The starting design was a nanobody, a single antibody domain, set against a cupin domain-containing protein from Bacteroidota. Both the structures and the outcomes described here are computational predictions; whether any change truly strengthened or weakened binding was never measured. Residues are numbered sequentially along each chain as shown, not by an antibody numbering scheme.

Target sequence: MGDAFLTPLVAKDHNNNFSAGSVMFEPGARTNWHTHPSGQVLLVIEGNGIYQEKGKQAQAIKKGDVVNIPEDIEHWDGATASSALICRKL

Starting nanobody sequence: QVQLVESGGGLVQAGGSLRLSCAASGRTSGIIIMGWFRQAPGKEREFVAVVYRKSGATDYAHSVKGRFTISRDNAKNTVYLQMNSLKPEDTAVYYCAVIVKTPTPRALLYWGQGTQVTVSS

The two are predicted to dock like this:
């Protein structure tokens, strides 16, 4: 699983699909493979990360990038080995 | 190639209300999310609210939930932020933002130039 943090302002105890907060990944941390039934948009606030859809090549993501994750597409996201990553999940 | 024009900022006393507007123009057909961020002096820009263009679903920062309401008019490509029960800590420059889909997983983020909101006690 790796280390991931929810913003302390509005923390949801579940998979963060309700959360309007930021998620922080320590270097090397990532989510498991998962889906979002309604899709999700990741806004990269700070740092460097990785996004990968199942069956496709992993992609680097960095500050200012936006990833539009389609509904029901299995994927993971996380920080690179050398950088933390802060994202806003929309 | 999306241009955003914000309006509606100003000076208001605590407990008062303001309504912000942001009109999008240019290549707007790919807009999937419209929203508002804000930046107080000396602080990082922070999320305020978004609305999904297609579904109309909304999401809010905890600090504004229950006081602010985001809405949109898809025919005018315009997003609104109704701000009620304003507090001095809501003082900031408010930025309109839109997210535009592309054929890839990457999307594009566009910002407006911002409108000042000042809440006096």
């Amino acid at each position: 699983m790796g280390d991931a943090f929810l913003t302390p302002l509005v923390a949801k105890d579940h998979n963060n699909n309700f959360s309007a907060g930021s998620v922080m990944f320590e270097p090397g941390a990532r989510t498991n493979w998962h889906t979002h039934p309604s899709g999700q948009v990741l806004l990269v606030i700070e740092g460097n990360g990785i996004y990968q859809e199942k069956g496709k090549q992993a992609q680097a993501i960095k500050k200012g990038d936006v990833v539009n994750i389609p509904e029901d597409i299995e994927h993971w996201d996380g920080a690179t080995a050398s950088s933390a990553l802060i994202c806003r999940k929309l | 190639q999306v241009q955003l024009v914000e309006s509606g900022g100003g000076l208001v006393q605590a407990g008062g209300s303001l309504r912000l507007s942001c009109a999008a123009s240019g290549r707007t057909s790919g807009i999937i999310i419209m929203g508002w961020f804000r930046q107080a002096p000396g602080k990082e820009r922070e999320f305020v609210a978004v609305v999904y263009r297609k579904s109309g679903a909304t999401d809010y920062a905890h600090s504004v939930k229950g006081r602010f309401t985001i809405s949109r008019d898809n025919a005018k490509n315009t997003v609104y932020l109704q701000m009620n029960s304003l507090k001095p800590e809501d003082t900031a420059v408010y930025y309109c933002a839109v997210i535009v889909k592309t054929p890839t997983p990457r999307a594009l983020l566009y910002w407006g130039q911002g409108t000042q909101v000042t809440v006096s006690s």

The modelled nanobody sat on a largely nonpolar face of the target, with polar groups around it. The long CDR3 loop did much of the work. Its Ile99, Ala107 and Leu109 packed against target Val66, while the backbones of Pro105 and Ala107 paired with those of target Asn68 and Val66. Between them, the side chain of Arg106 formed a salt bridge with target Asp65 and a hydrogen bond to the backbone of target Ala60. CDR1 contributed Ile32 against target Asn68 and Ile33 against target Val41 and Leu90. In CDR2, Val50 and Tyr52 packed on Leu90, with the Tyr52 side chain also hydrogen bonding to that residue's backbone, and Asp59 lay against target Ala20. Two framework residues joined in: Phe37 on target Leu43, and Phe47 on target Arg88 and Leu90.

The first step made a single mutation, Ile99→Thr, in CDR3. The variant scored below the template, which stayed as it was. Ile99 had packed its branched hydrocarbon side chain on target Val66. With Thr there, the model no longer placed the nanobody confidently, so no replacement contact can be described. The likely reason is polarity: Thr is smaller and carries a hydroxyl, a poorer partner for a valine.

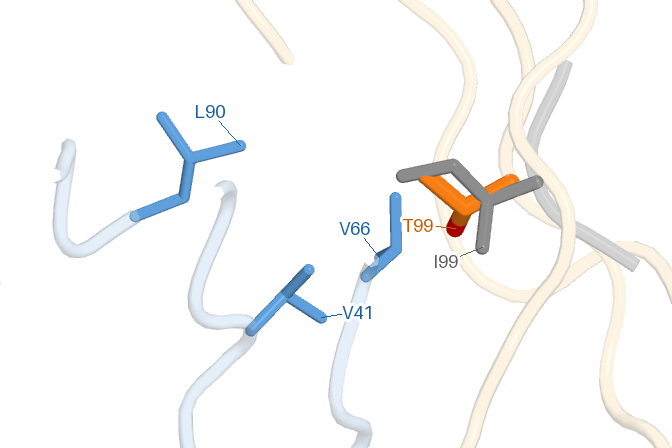
Binder mutation Ile99→Thr near target Val41, Val66 and Leu90, with the old side chain in gray, the new one in orange and the target's residues in blue. Throughout, dashed lines are the polar contacts of just the one model drawn; some don't hold up in repeat predictions, and the text doesn't count them.

The next step joined Ile99→Leu/Arg106→Gln, both in CDR3. This pair ranked far lower than the template and was not carried forward. Ile99 had covered target Val66, and Arg106 had held target Asp65 and the backbone of Ala60. Neither new side chain could be assigned a dependable contact. Gln is polar but uncharged, so it could not have kept the salt bridge, which may have contributed; the pairing leaves the share of each mutation unknown.

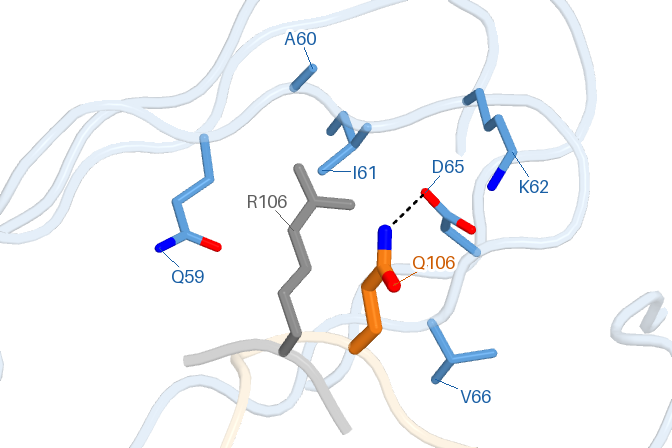
Binder mutation Arg106→Gln, with target Gln59, Ala60, Ile61, Lys62, Asp65 and Val66 drawn.

Arg106→Ser was then tried alone. It too scored below the template, which remained unchanged. The salt bridge to target Asp65 and the hydrogen bond to the backbone of Ala60 both belonged to the arginine side chain. The serine variant had no reliable modelled placement. Ser is short and uncharged, so it probably could neither replace the ionic contact nor offer much nonpolar surface in its stead.

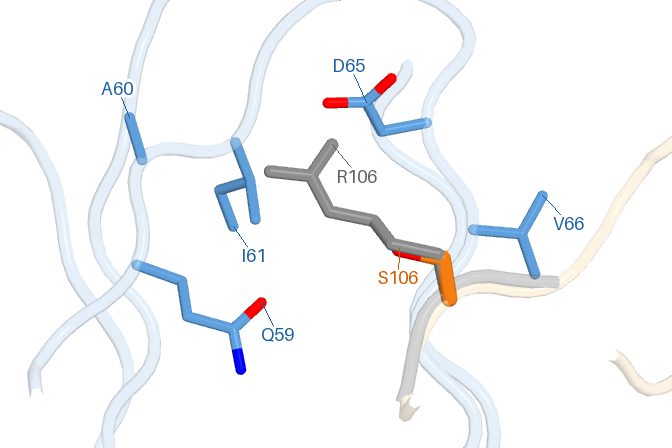
Binder mutation Arg106→Ser laid onto the earlier design's pose, with target Gln59, Ala60, Ile61, Asp65 and Val66 drawn.

The following step combined Pro105→Asn/Arg106→Leu, neighbors in CDR3. The double mutant ranked lower, and the template was kept. Pro105 had paired its backbone with that of target Asn68, next to the Arg106 contacts with Asp65 and Ala60. The prediction gave no trustworthy arrangement for either replacement. Leu gives up the arginine's charge, which is one possible cost, but the result cannot say whether Asn105, Leu106 or the combination was at fault.

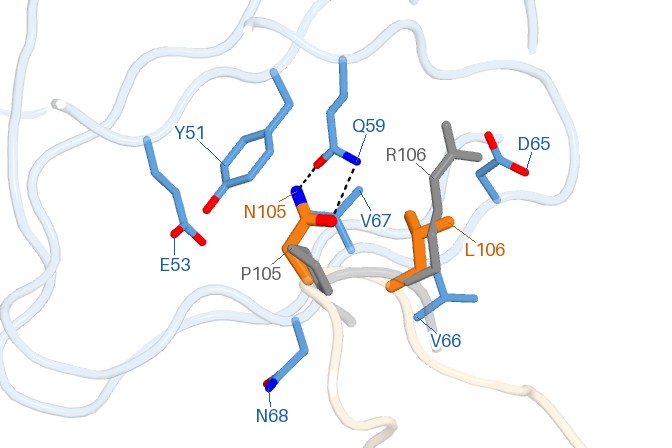
Binder mutations Pro105→Asn and Arg106→Leu, with target Tyr51, Glu53, Gln59, Asp65, Val66, Val67 and Asn68 drawn.

Val50→Trp/Arg106→Val changed CDR2 and CDR3 together. The modelled interface deteriorated, so the template again stood. Val50 had packed on target Leu90, while Arg106 had engaged Asp65 and the backbone of Ala60. No confident contacts emerged for Trp50 or Val106. Trp is much larger than Val and may have been hard to fit at position 50, though the accompanying loss of charge at 106 prevents a firm assignment.

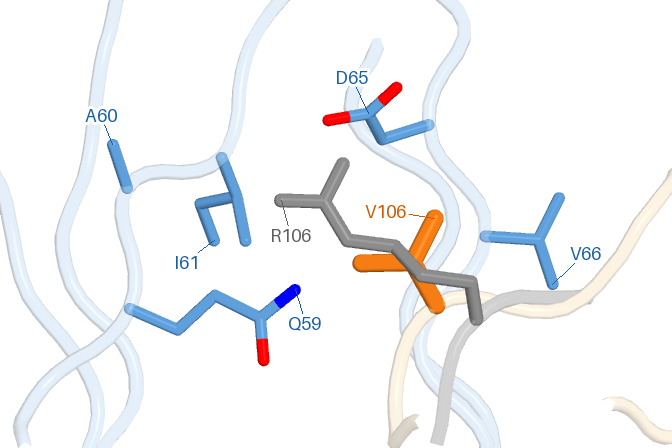
Binder mutation Arg106→Val, with target Gln59, Ala60, Ile61, Asp65 and Val66 drawn.

Another CDR3 pair came next, Arg106→Val/Leu109→Val. It scored level with the template, and the template was retained. This time the interface was well resolved. Val106 lost the salt bridge and the hydrogen bond but still packed on target Asp65, and Val109 preserved the contact that Leu109 had made with Val66. Elsewhere, the backbone of binder Tyr60 gained a hydrogen bond to target Arg88, while Ile33 lost its packing on Leu90. Keeping a nonpolar side chain at 109 probably helped hold the interface together.

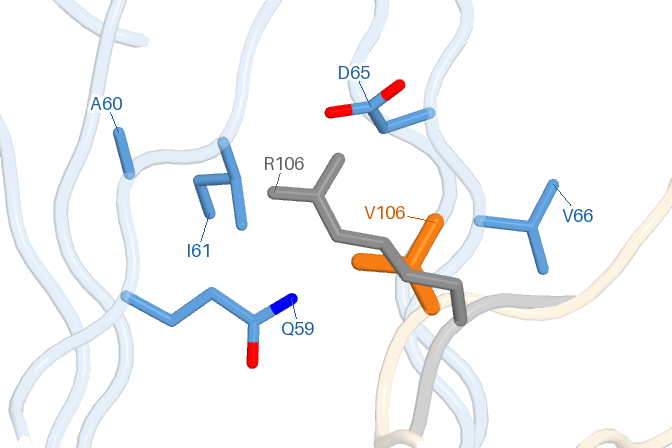
Binder mutation Arg106→Val, with target Gln59, Ala60, Ile61, Asp65 and Val66 drawn.

Three loops changed at once in Ile32→Leu/Tyr52→Lys/Pro105→Gly. The triple mutant ranked below the template, which went forward unaltered. The original residues had packed on target Asn68 from CDR1, packed on and hydrogen bonded to Leu90 from CDR2, and paired with the Asn68 backbone from CDR3. None of these contacts could be traced with confidence in the variant. Gly lacks a side chain and makes a loop more flexible, which may have hurt, but the three effects were not separated.

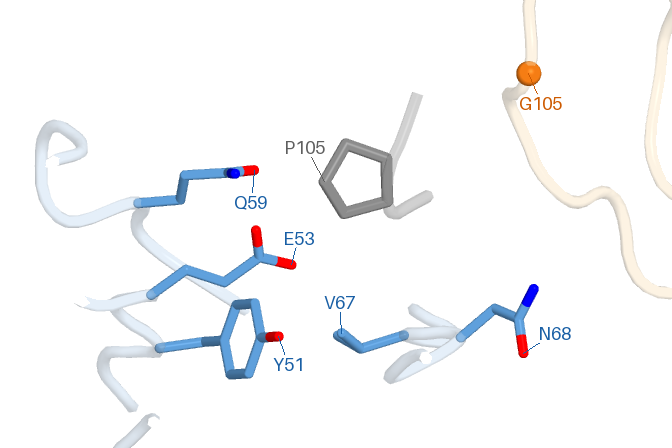
Binder mutation Pro105→Gly laid onto the earlier design's pose, with target Tyr51, Glu53, Gln59, Val67 and Asn68 drawn.

The mutations in the next step were Ile32→Phe/Ile99→Val/Leu109→Glu. Together they lowered the predicted score, and the template did not change. Ile32 had rested on target Asn68, while Ile99 and Leu109 had both covered Val66. The variant's pose was too uncertain to show what the new residues touched. The clearest chemical mismatch is Glu109, whose negative charge would be poorly suited to a place previously packed on valine; the other two substitutions may also have mattered.

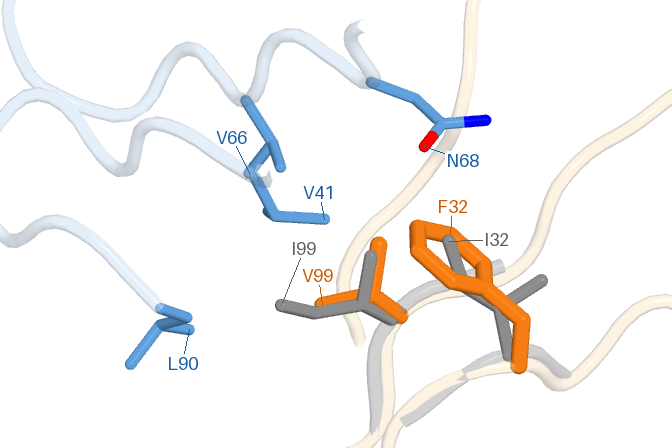
Binder mutations Ile99→Val and Ile32→Phe laid onto the earlier design's pose, with target Val41, Val66, Asn68 and Leu90 drawn.

Leu109→Asn tested that CDR3 position by itself. The variant scored lower than the template and was set aside. Leu109 had supplied nonpolar packing on target Val66, and the model found no confident placement once Asn replaced it. Asn is smaller and has a polar amide, so the likely cost was the loss of a hydrocarbon surface suited to the valine.

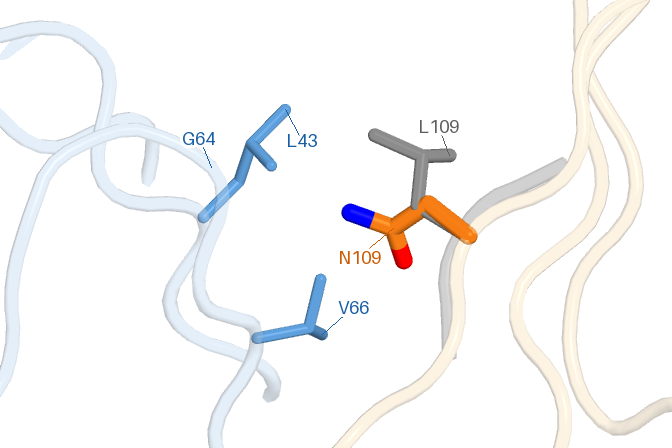
Binder mutation Leu109→Asn laid onto the earlier design's pose, with target Leu43, Gly64 and Val66 drawn.

Ile33→Val/Arg106→Tyr/Ala107→Leu altered CDR1 and two adjacent CDR3 residues. The modelled interface deteriorated sharply, and the template was left in place. Ile33 had packed on target Val41 and Leu90, Arg106 had contacted Asp65 and Ala60, and Ala107 had both packed on Val66 and paired with its backbone. The new arrangement was unresolved. Added bulk beside that backbone pairing, from Leu107 in particular, may have been difficult to accommodate, but no single mutation can be blamed.

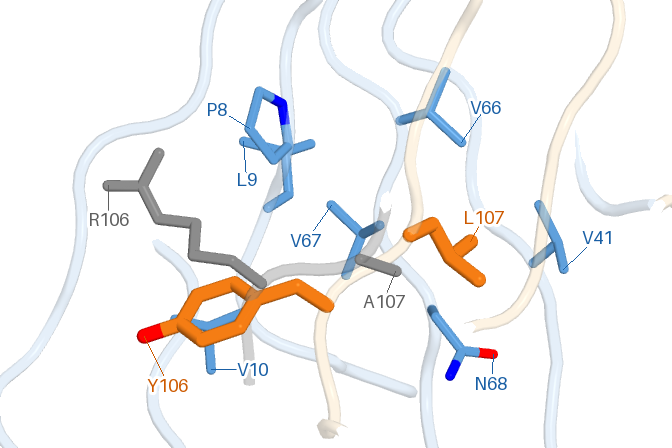
Binder mutations Arg106→Tyr and Ala107→Leu, with target Pro8, Leu9, Val10, Val41, Val66, Val67 and Asn68 drawn.

CDR2 and CDR3 changed together in Tyr52→Trp/Ile99→Glu. This variant ranked far below the template, so neither mutation was kept. Tyr52 had packed on target Leu90 and hydrogen bonded to its backbone, and Ile99 had packed on Val66. Neither replacement had a contact that could be read reliably. Exchanging a nonpolar isoleucine for a charged glutamate near valine probably carried a large penalty, although Trp52 could have added to it.

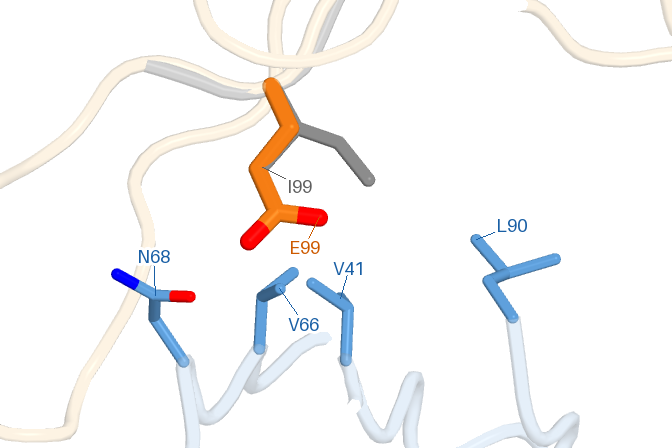
Binder mutation Ile99→Glu laid onto the earlier design's pose, with target Val41, Val66, Asn68 and Leu90 drawn.

The same two loops were involved in Tyr52→Lys/Pro105→Val. The pair scored above the template and became the new one. Lys52 kept only a slight contact with target Leu90, giving up the tyrosine's packing and hydrogen bond. Val105 retained the backbone pairing with Asn68 and also packed on target Tyr51. That extra nonpolar contact may have helped offset the loss at 52, but the two mutations were not tested separately here.

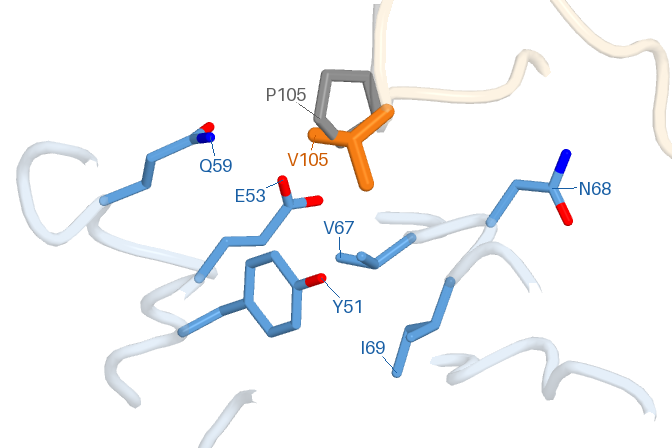
Binder mutation Pro105→Val, with target Tyr51, Glu53, Gln59, Val67, Asn68 and Ile69 drawn.

From this template, the next step made Lys52→Arg/Arg53→Trp/Val105→Pro. The predicted ranking was essentially unchanged, and the template was not replaced. The Arg52 side chain hydrogen bonded to the backbones of target Ser38, Gly39 and Leu90, where Lys52 had only grazed Leu90. Position 53 had no steady target contact before or after. Pro105 kept the Asn68 backbone pairing but lost the packing on Tyr51, while Ile99 gained contact with Val41. These gains and losses may have roughly balanced.

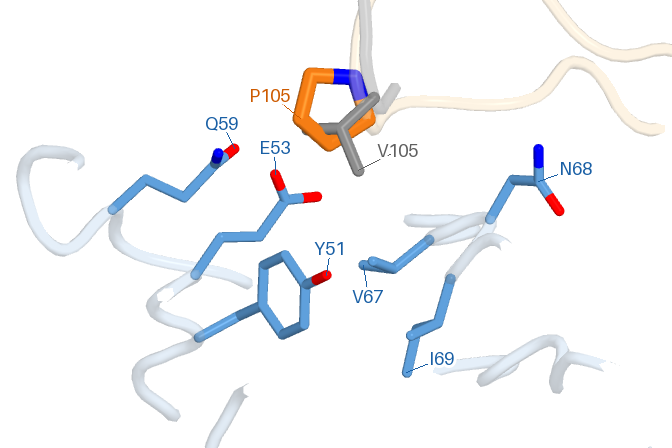
Binder mutation Val105→Pro, with target Tyr51, Glu53, Gln59, Val67, Asn68 and Ile69 drawn.

Ile32→Leu/Val50→Met/Ala107→Trp touched all three CDRs. The result was a far lower score, and the template persisted. Ile32 had packed on target Asn68, Val50 had lightly contacted Leu90, and Ala107 had packed on Val66 while pairing with its backbone. The prediction offered no secure view of the replacements. Trp is vastly larger than Ala, so crowding at 107 is a plausible contributor, though not an isolated cause.

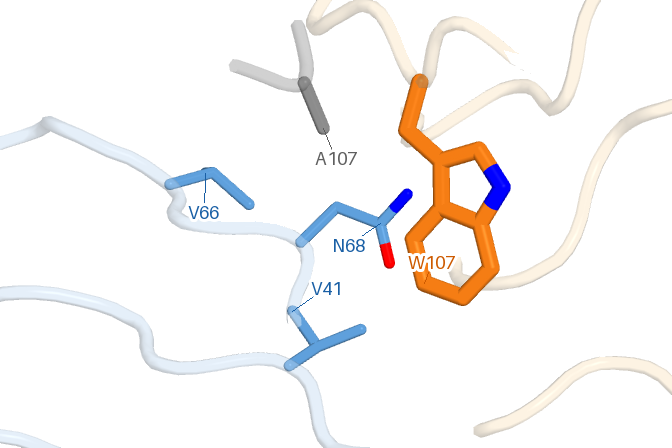
Binder mutation Ala107→Trp, with target Val41, Val66 and Asn68 drawn.

Two glutamines entered with Lys52→Gln/Leu109→Gln. The variant ranked lower than the template and was not adopted. Gln52 still made only light contact with target Leu90, and Gln109 still packed on Val66. Framework Glu44 gained a salt bridge with target Lys63, but Ile32 lost its contact with Asn68 and Phe37 its packing on Leu43. A polar amide at 109 probably suited the valine less well than leucine, even with contact preserved.

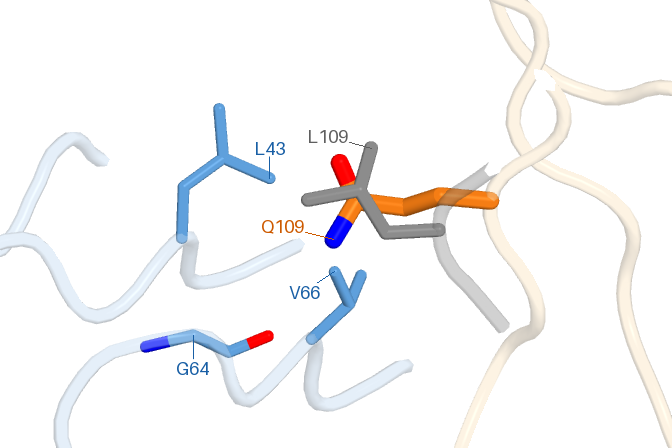
Binder mutation Leu109→Gln, with target Leu43, Gly64 and Val66 drawn.

Ala107→Thr was a single CDR3 mutation. It scored far below the template, which was therefore kept. Ala107 had packed its small methyl group on target Val66 and shared a backbone hydrogen bond with the same residue. With Thr, no confident pose remained in which to locate either contact. Thr is both larger and more polar than Ala, and either property could have disturbed this close pairing.

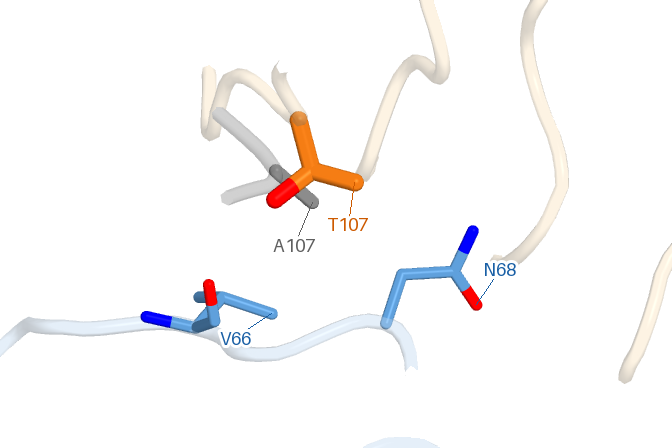
Binder mutation Ala107→Thr laid onto the earlier design's pose, with target Val66 and Asn68 drawn.

Arg106→Leu was next made alone. It ranked above the template and took its place. In that template, the Arg106 side chain had hydrogen bonded to target Gln59 and the Ala60 backbone and formed a salt bridge with Asp65. Leu106 gave these up for light contacts with Gln59, Asp65, Val66 and Val67. Phe47 gained packing on Leu90, whereas Ile32 lost its contact with Asn68. A nonpolar side chain may have suited the mixed surface here, avoiding the cost of burying arginine's charge.

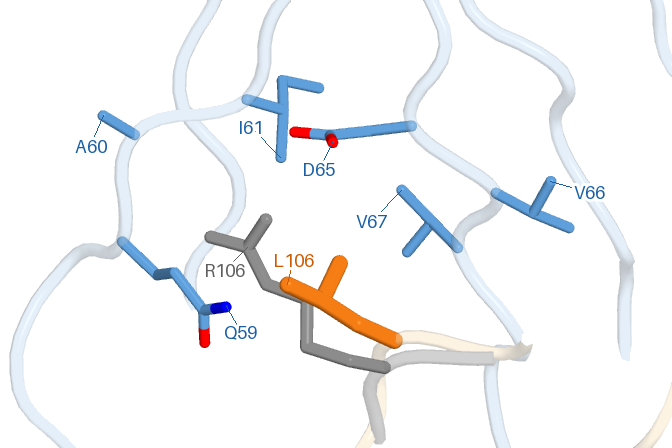
Binder mutation Arg106→Leu, with target Gln59, Ala60, Ile61, Asp65, Val66 and Val67 drawn.

The next step combined Ser55→Thr in CDR2 with Val105→Pro/Leu108→Lys in CDR3. The modelled interface improved, and this triple mutant became the template. Neither position 55 nor 108 had a steady target contact before or after. Pro105 kept both the packing on target Tyr51 and the backbone pairing with Asn68, while unchanged Leu106 gained firmer packing on Gln59. The contacts offer little direct explanation for the improvement, and the credit cannot be divided among the three mutations.

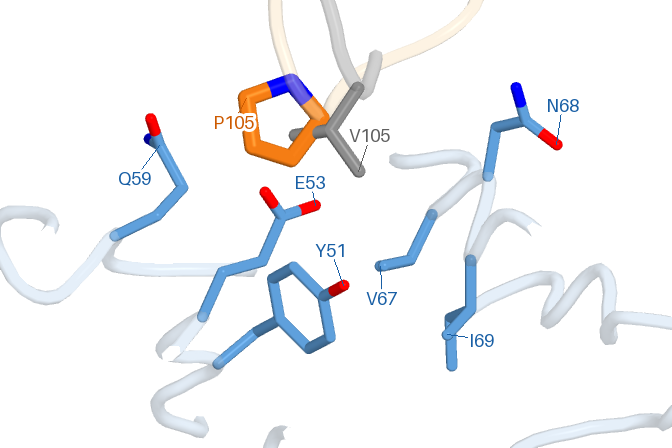
Binder mutation Val105→Pro, with target Tyr51, Glu53, Gln59, Val67, Asn68 and Ile69 drawn.

Ile33→Thr/Leu106→Ala/Leu109→His replaced three nonpolar contact residues. The variant ranked far lower, leaving the template unchanged. Ile33 had packed on target Val41 and Leu90, Leu106 on Gln59 and Asp65, and Leu109 on Val66. The model gave no confident account of their replacements. Less hydrocarbon surface at 106 and more polar side chains at 33 and 109 probably weakened the predicted fit, but their separate effects remain unknown.

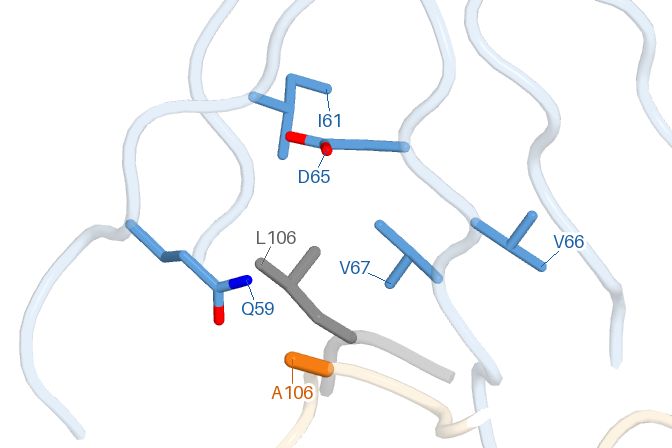
Binder mutation Leu106→Ala, with target Gln59, Ile61, Asp65, Val66 and Val67 drawn.

The best design overall was therefore the one from the Ser55→Thr/Val105→Pro/Leu108→Lys step. Relative to the starting nanobody it carried Tyr52→Lys, Ser55→Thr, Arg106→Leu and Leu108→Lys, with proline restored at 105, and it ranked far higher in the predictions.

Final nanobody sequence: QVQLVESGGGLVQAGGSLRLSCAASGRTSGIIIMGWFRQAPGKEREFVAVVKRKTGATDYAHSVKGRFTISRDNAKNTVYLQMNSLKPEDTAVYYCAVIVKTPTPLAKLYWGQGTQVTVSS

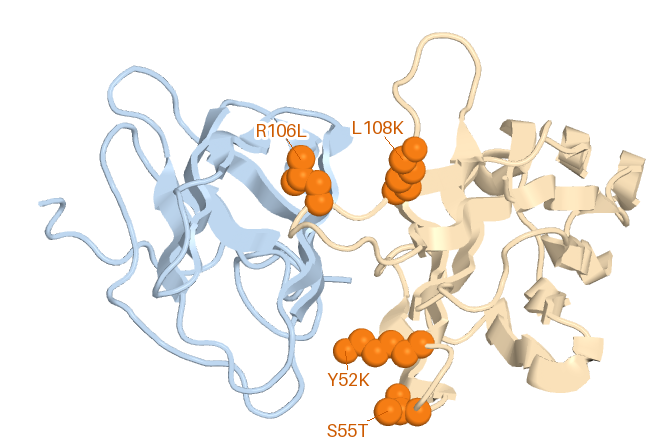
The whole final complex, with the target in pale blue, the binder in pale orange and the side chains that differ from the start as orange spheres.

For this target, the predictions favored a nonpolar core set around target Val66 and bordered by Val41, Leu43 and Leu90. Binder positions 99 and 109 were best served by aliphatic side chains. At 99, Ile was never bettered, and Thr alone scored lower. At 109, Leu was the safest choice: Val held level in a pair, Asn alone lost ground, and Gln, Glu and His all appeared in losing combinations. Position 107 favored Ala. Thr alone was far worse there, and the larger Leu and Trp fell in combinations, so added size looks risky.

Position 106 favored Leu in the later template, without a salt bridge to target Asp65. Ser alone did poorly in the original one, and Leu paired with Asn105 also lost, so the benefit of Leu may depend on its surroundings. At 105, both Pro and Val supported the backbone pairing with target Asn68; Asn and Gly occurred only in losing combinations. Lys at 52 was compatible with the best design despite little contact, but its own contribution was never isolated.

The final model also kept Ile32 on Asn68, Ile33 on Val41 and Leu90, and Val50 on Leu90. Their replacements failed only in company, so the case for keeping them is suggestive. Phe37, Phe47 and Glu44 were never mutated; in the final model they packed on Leu43, packed on Arg88 and Leu90, and formed a salt bridge with Lys63, respectively. The predictions thus favor preserving this framework support, keeping the Val66 contacts nonpolar, and avoiding polar or charged replacements at 99 and 109 or extra bulk at 107.